The starting design is a 74-residue minibinder that lays two helices against a Roadblock/LAMTOR2 domain-containing protein from Nitrososphaerota.

Target sequence: MPASDDLDKLCDRIFAADSNIRFVGAIDKMGTLVAGGMRKGIKPLEPREDRRKLYLEFALRNAMRSEFDPEYGKTIYTMSEREKIKIASFPYGDYLILISIEKKAQHDKVIAKVLKLLLD

Starting binder: GLEEKVESVLLATEFAAAAPPEGGRMIERMIQVMLREQLPEPSEQRRVHESALGVENPDARATVLRAAETVAAQ

Co-folded model of the target and the binder:
Amino acid sequence: MPASDDLDKLCDRIFAADSNIRFVGAIDKMGTLVAGGMRKGIKPLEPREDRRKLYLEFALRNAMRSEFDPEYGKTIYTMSEREKIKIASFPYGDYLILISIEKKAQHDKVIAKVLKLLLD
Amino acid sequence: GLEEKVESVLLATEFAAAAPPEGGRMIERMIQVMLREQLPEPSEQRRVHESALGVENPDARATVLRAAETVAAQ
């Protein structure tokens, strides 16, 4: 049984690591959000009906990247900087940890904090 | 649940239909993985097949049907 309670606790710890984190979620290979969500009081930028497709896109891209693991090694994280938001993803067991970060934040510092927690 | 997994498979075909041919083949391969690992029971795969028949976009429909046929042959 995947450890759903452990994923919830992990998401909480990630949220606590940096106030610039807007969203923390664990998504499975089918694009289902199994733990986490938006930080309380923050409104998502995307419509609710598009969230499932967004999560699935990240899961599929991660799976496609893993095909090159023999050549490049496993993915540590990926990051996208968009005009309104920064999004990073972190493979974690059978899940993908997805975070969104305030545009103004120094994302490399946020990512370093998250990576430290994931190694713990 | 089963309904969410079927929805995910059908949603994946939207990326295949929008992609260049090479990207579409990669998505089709990922759908095969989804079926084998997350929807392995024959009844689940029948549900995917039945749902795919209702997909309006013919390229998206064909992508799911080919993936399902490939998995069933293995």

The target offers a hydrophobic helical stretch (Leu56, Leu60, Ala63 and Met64) bordered by charged residues, plus a loop carrying Lys29 and Met30. The binder's first helix covers the Leu56 end, its second covers the Met64 end, and both reach the loop.

All structures and binding effects here are a model's predictions, presumably reasonable but not measured. Each mutant is compared with its parent, the best design so far.

## Position 30

The binder's own Met30, in helix 2, rests against target Ala63 and Met64. How does M30V affect recognition of the target? Predicted recognition improves, and this mutant becomes the parent.

Val30 touches target Leu60 and Ala63, and binder Ala12 now meets Leu60 too. The shorter side chain may let the helices settle more snugly, outweighing the loss of salt bridges from binder Glu7 and Glu14 to target Arg52 and Lys53.

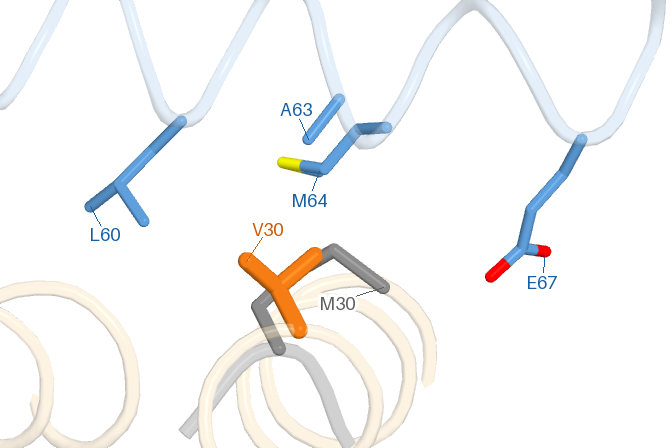
M30V, with the old side chain gray, the new one orange, and target Leu60, Ala63, Met64 and Glu67 blue. The close-ups each come from a single predicted structure, whose polar contacts are dashed; a bond that most other predictions lack is treated as absent in the text.

## Arginine at 26

Binder Met26, also in helix 2, leans on target Met64. Is M26R bad news for binding? No, the prediction is neither good nor bad, so the parent stays.

Arg26 still touches Met64, hydrogen-bonds to its backbone and forms a salt bridge with target Glu67. The cost of pulling charged groups away from water may cancel these gains.

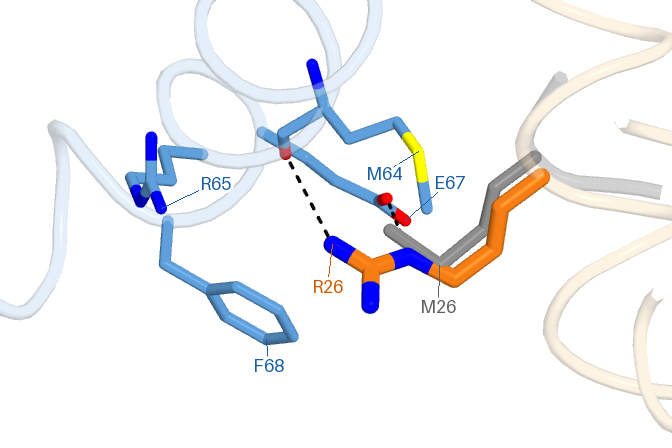
M26R beside target Met64, Arg65, Glu67 and Phe68.

## Glutamine at 4

Early in helix 1, binder Glu4 makes a backbone hydrogen bond to target Arg52. Is the E4Q mutant a stronger binder than the parent? No, it is modelled as equivalent and is not kept. The bond persists, presumably because it needs no side-chain charge.

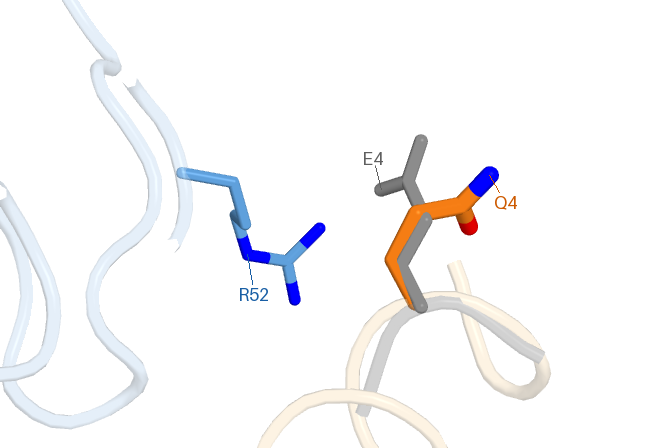
E4Q near target Arg52.

## Position 14

In the parent, Glu14 of helix 1 has no steady contact with the target. What does E14A do to recognition? Predicted recognition suffers, so Glu14 stays.

Ala14 has no steady partner either, so contacts don't explain the loss. Longer-range attraction to target Lys53 is one possible role for the glutamate.

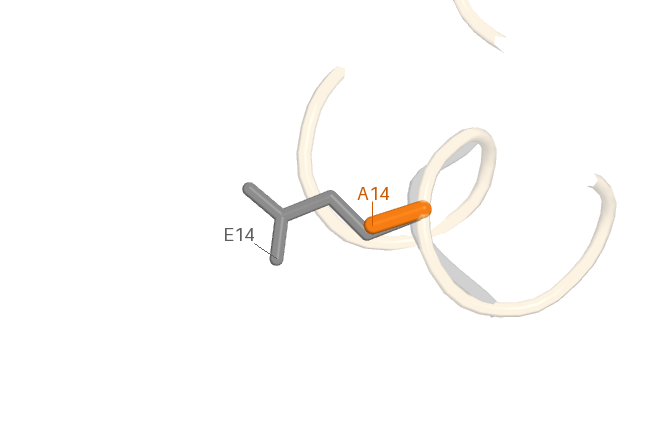
E14A, with no target residue close enough to draw.

## Alanine at 4

E4A trims binder Glu4, whose backbone bonds to target Arg52, to a methyl side chain. Is that bad for binding? No, the computed effect is neutral, and the parent stands. The backbone bond survives again, suggesting that this side chain contributes little.

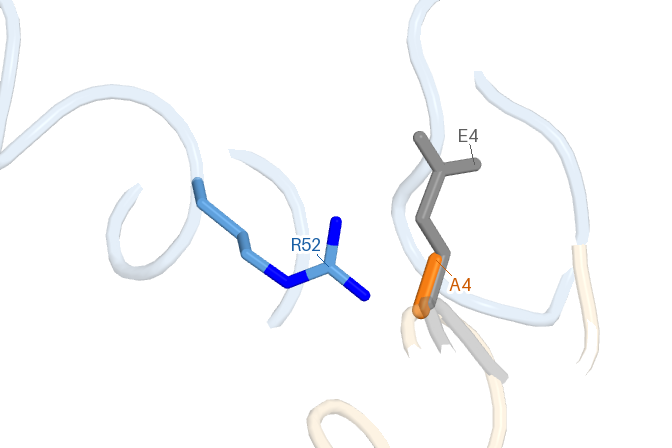
E4A near target Arg52.

## Tyrosine at 34

Binder Met34, in helix 2, sits against Met30 of the target's loop. Does M34Y make a stronger binder? No, it is predicted to be far weaker and is dropped.

The model cannot place this mutant reliably on the target. A rigid ring may not fit where flexible methionine does.

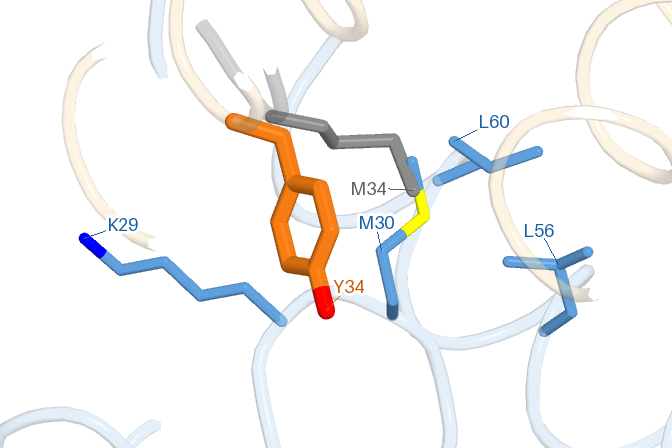
M34Y with target Lys29, Met30, Leu56 and Leu60.

## Positions 8 and 12

In helix 1, binder Ser8 touches target Met30 and hydrogen-bonds to its backbone and to target Arg52, while binder Ala12 meets target Leu60. How does S8W/A12Y affect recognition? It suffers badly in the prediction, and the pair is discarded.

No dependable binding arrangement emerges. Large aromatics probably crowd this close approach, though either change could be responsible.

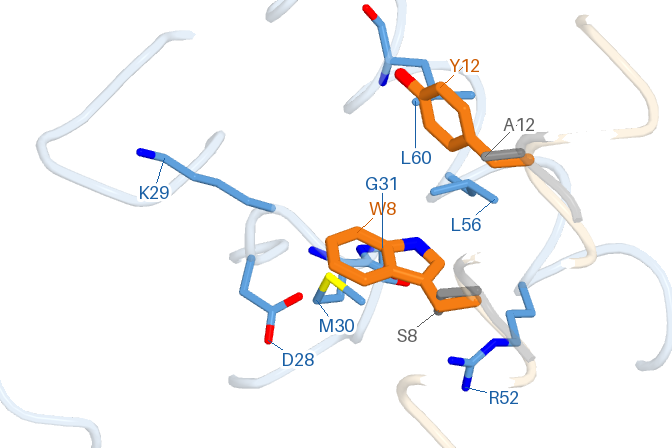
S8W/A12Y laid onto the parent's pose, near target Met30, Arg52, Leu56 and Leu60.

## Glutamate at 26

M26E puts an acid where binder Met26 touches target Met64. Is this bad news? Yes, predicted binding weakens, and methionine stays.

Glu26 still reaches Met64. Since arginine is tolerated here, repulsion from nearby target Glu67 is a likelier cause than polarity alone.

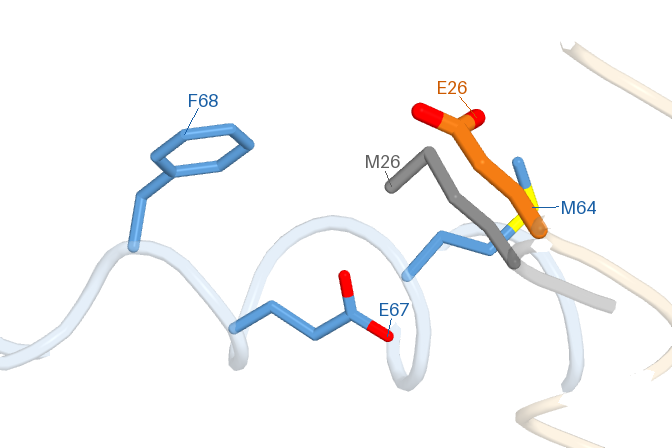
M26E beside target Met64, Glu67 and Phe68.

## Positions 9 and 34

Binder Val9, in helix 1, only grazes target Met30, while binder Met34 lies against it. Is V9W/M34W stronger than the parent? No, it is computed to be far weaker and is set aside.

Its placement on the target is uncertain. Excess bulk by the loop would fit the M34Y result, but the two tryptophans' effects cannot be separated.

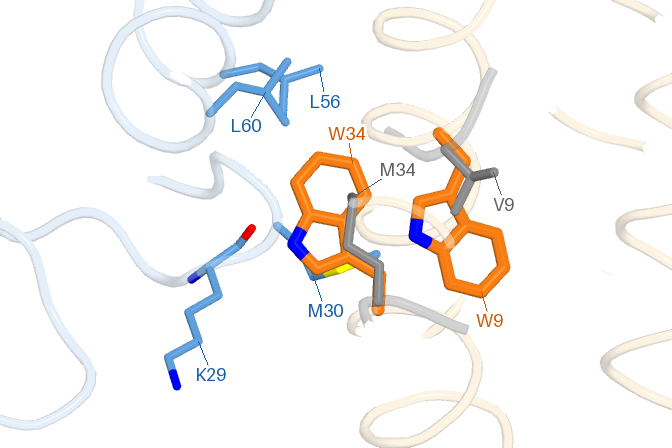
V9W/M34W laid onto the parent's pose, with target Lys29, Met30, Leu56 and Leu60.

## Position 23

Binder Gly23, in helix 2, just brushes target Met64. What does G23E mean for recognition? Modelled recognition improves, making this the new parent.

Glu23 lies along Met64 and forms a salt bridge with target Arg61. An acid probably suits this spot because it finds a positive partner, and replacing glycine may also steady the helix.

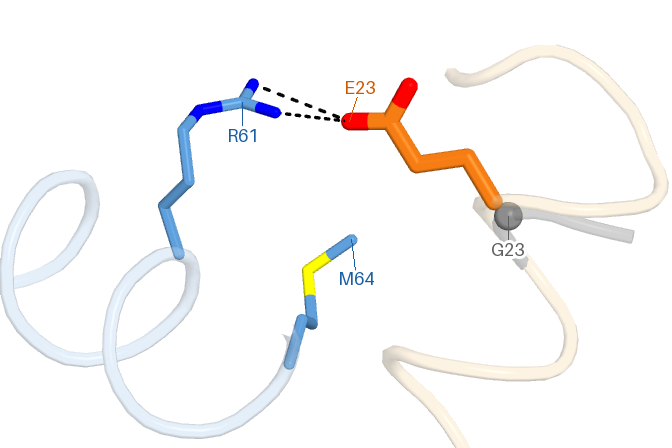
G23E with target Arg61 and Met64.

## Alanine at 4, revisited

The new parent's Glu4 still bonds through its backbone to target Arg52. Does E4A hurt in this setting? No, expected binding is about the same, and the change is not kept. Alanine makes the same backbone bond, which likely explains the tie.

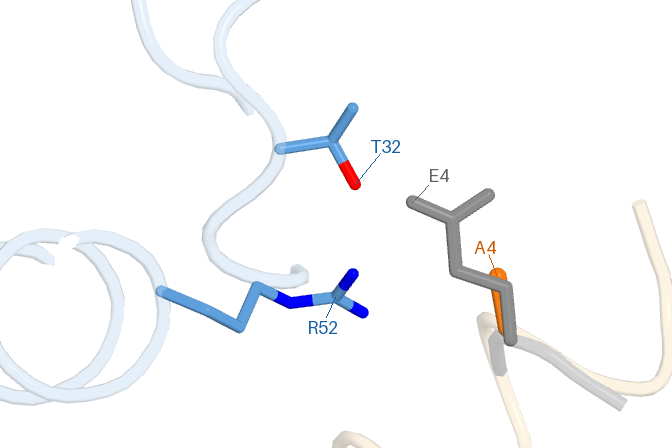
E4A near target Thr32 and Arg52.

## Tyrosine at 15

Binder Phe15, in helix 1, nestles among target Lys53, Leu56, Glu57 and Leu60. Is the F15Y mutant a stronger binder? No, it is predicted to be weaker, so Phe15 stays.

Tyr15 trades packing against Lys53 for a hydrogen bond to its backbone, and binder Glu37 gains a salt bridge to target Lys29. These may not repay the cost of partly burying a hydroxyl.

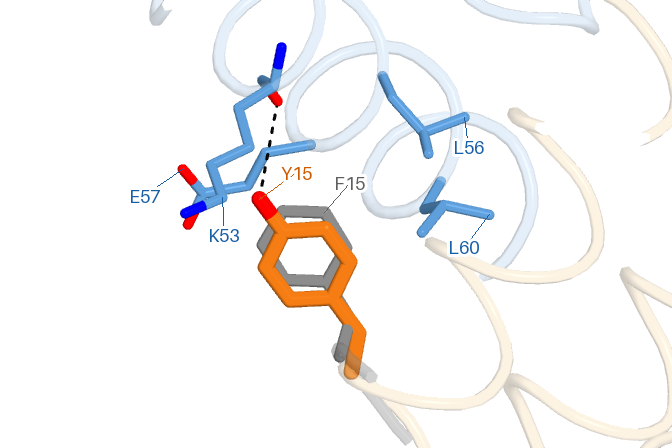
F15Y among target Lys53, Leu56, Glu57 and Leu60.

## Glutamate at 34

M34E places a charge where binder Met34 meets target Met30. How does recognition respond? It falls sharply in the model, and the parent stands.

Glu34 touches target Lys29 and Met30 but forms no salt bridge. An unpaired charge probably sits poorly on this greasy patch.

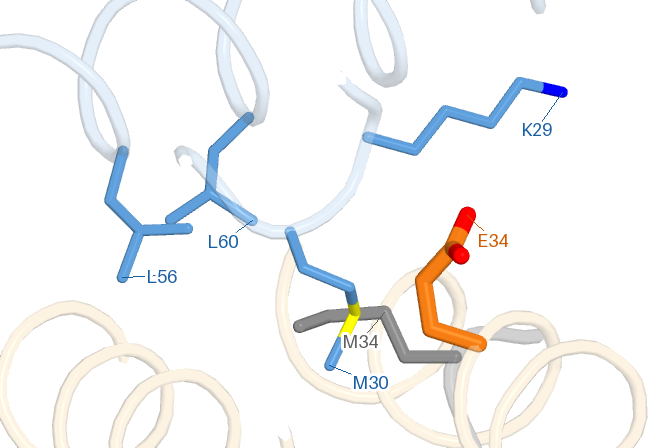
M34E with target Lys29, Met30, Leu56 and Leu60.

## Positions 11 and 13

In helix 1, binder Leu11 contacts target Lys53 and Leu56, while binder Thr13 has no steady target partner. Is L11M/T13G bad news? No, it is good news for predicted binding, and both changes carry forward.

Met11 touches the same residues and Gly13 gains none, so contacts leave the improvement unexplained. Methionine may fit more comfortably, but neither change is tested alone.

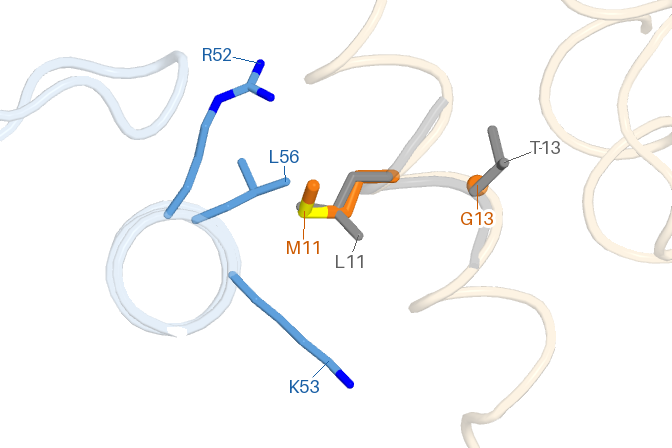
L11M/T13G with target Arg52, Lys53 and Leu56.

## Positions 27 and 29

In helix 2, binder Ile27 presses on target Met64, and binder Arg29 forms a salt bridge with target Glu67. Does I27V/R29K bind more strongly? No, computed binding is weaker, and neither change is kept.

Val27 still meets Met64, but the new lysine loses the bridge, and binder Phe15 shifts from target Lys53 and Leu56 toward Arg61. The lost bridge, the altered packing or both could be responsible.

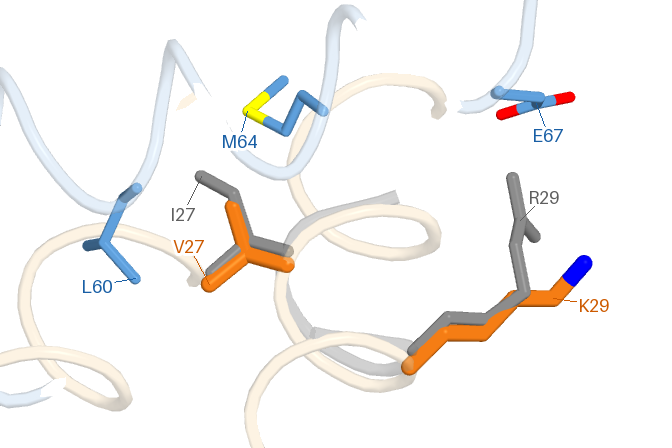
I27V/R29K with target Leu60, Met64 and Glu67.

## Positions 1 and 26

Gly1, at the binder's tip, makes no lasting target contact, while Met26 rests on target Met64. How does G1S/M26Q affect recognition? It looks essentially the same in the prediction, so the parent stays.

Ser1 finds no steady partner. Gln26 touches target Met64 and Glu67, hydrogen-bonding to the former's backbone and to the latter. As with arginine, new polar bonds here may merely replace bonds to water.

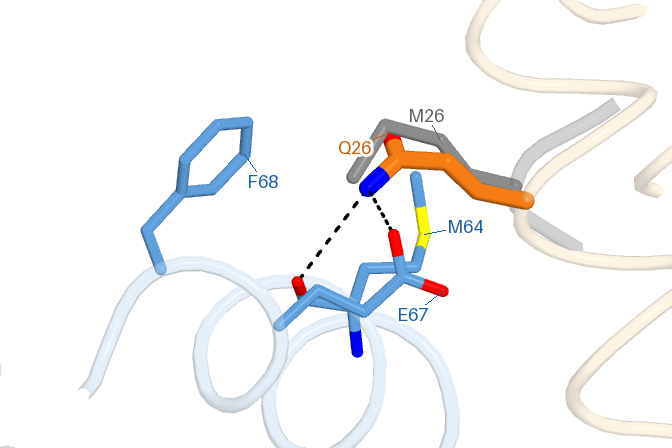
M26Q beside target Met64, Glu67 and Phe68.

## Isoleucine at 15

F15I removes the binder ring that contacts target Lys53, Leu56, Glu57 and Leu60. Is that bad for binding? No, it is predicted to be neither better nor worse, and is not adopted.

Ile15 keeps those partners, while binder Met11 gains contact with target Arg52 and binder Ile27 with target Leu60. The site seems to need hydrophobic bulk more than aromaticity.

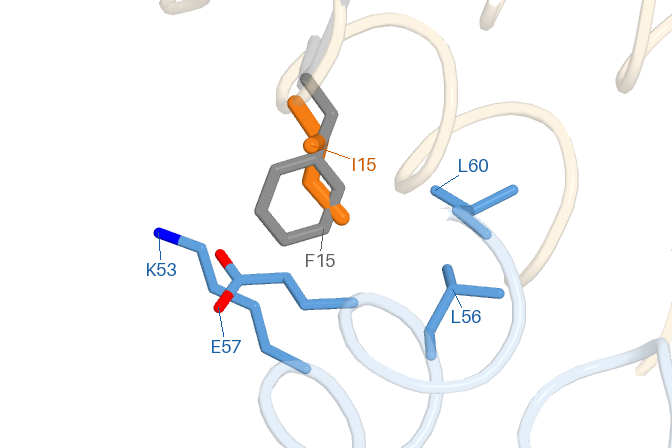
F15I among target Lys53, Leu56, Glu57 and Leu60.

## What the target wants

The best design is L11M/T13G/G23E/M30V, predicted to bind far better than the start, with a confidently modelled interface.

Final binder: GLEEKVESVLMAGEFAAAAPPEEGRMIERVIQVMLREQLPEPSEQRRVHESALGVENPDARATVLRAAETVAAQ

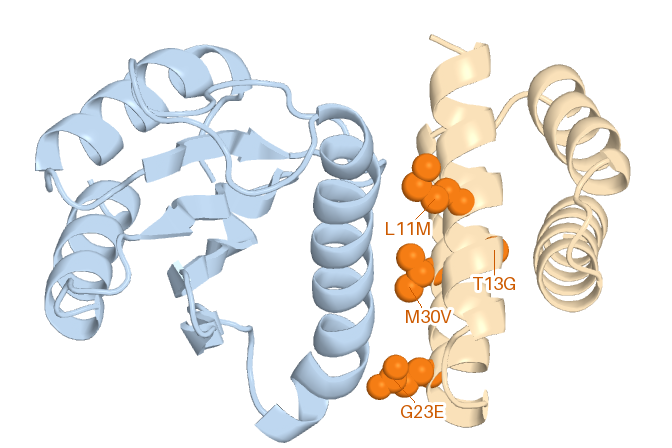
The final complex, with the target pale blue, the binder pale orange and side chains that differ from the start as orange spheres.

The predictions favor nonpolar cover for the target's stretch from Leu56 to Met64, supplied by binder Met11, Ala12, phenylalanine or isoleucine at 15, Ile27 and a compact Val30. Against the target's Met30 loop, they favor a small, hydrogen-bonding Ser8 and a flexible, nonpolar Met34.

Around the edge, they favor complementary charges, with binder Glu23 facing target Arg61 and binder Arg29 facing target Glu67. Binder Glu14 appears worth keeping despite lacking a steady contact. Position 4 tolerates glutamine or alanine, and position 26 arginine or glutamine, though extra polar bonds at 26 bring no predicted gain.

The predictions argue against an acid at binder position 26 or 34, tyrosine at 15, large aromatics at 34 or at 8 and 12 together, and shortening Ile27 and Arg29 at once.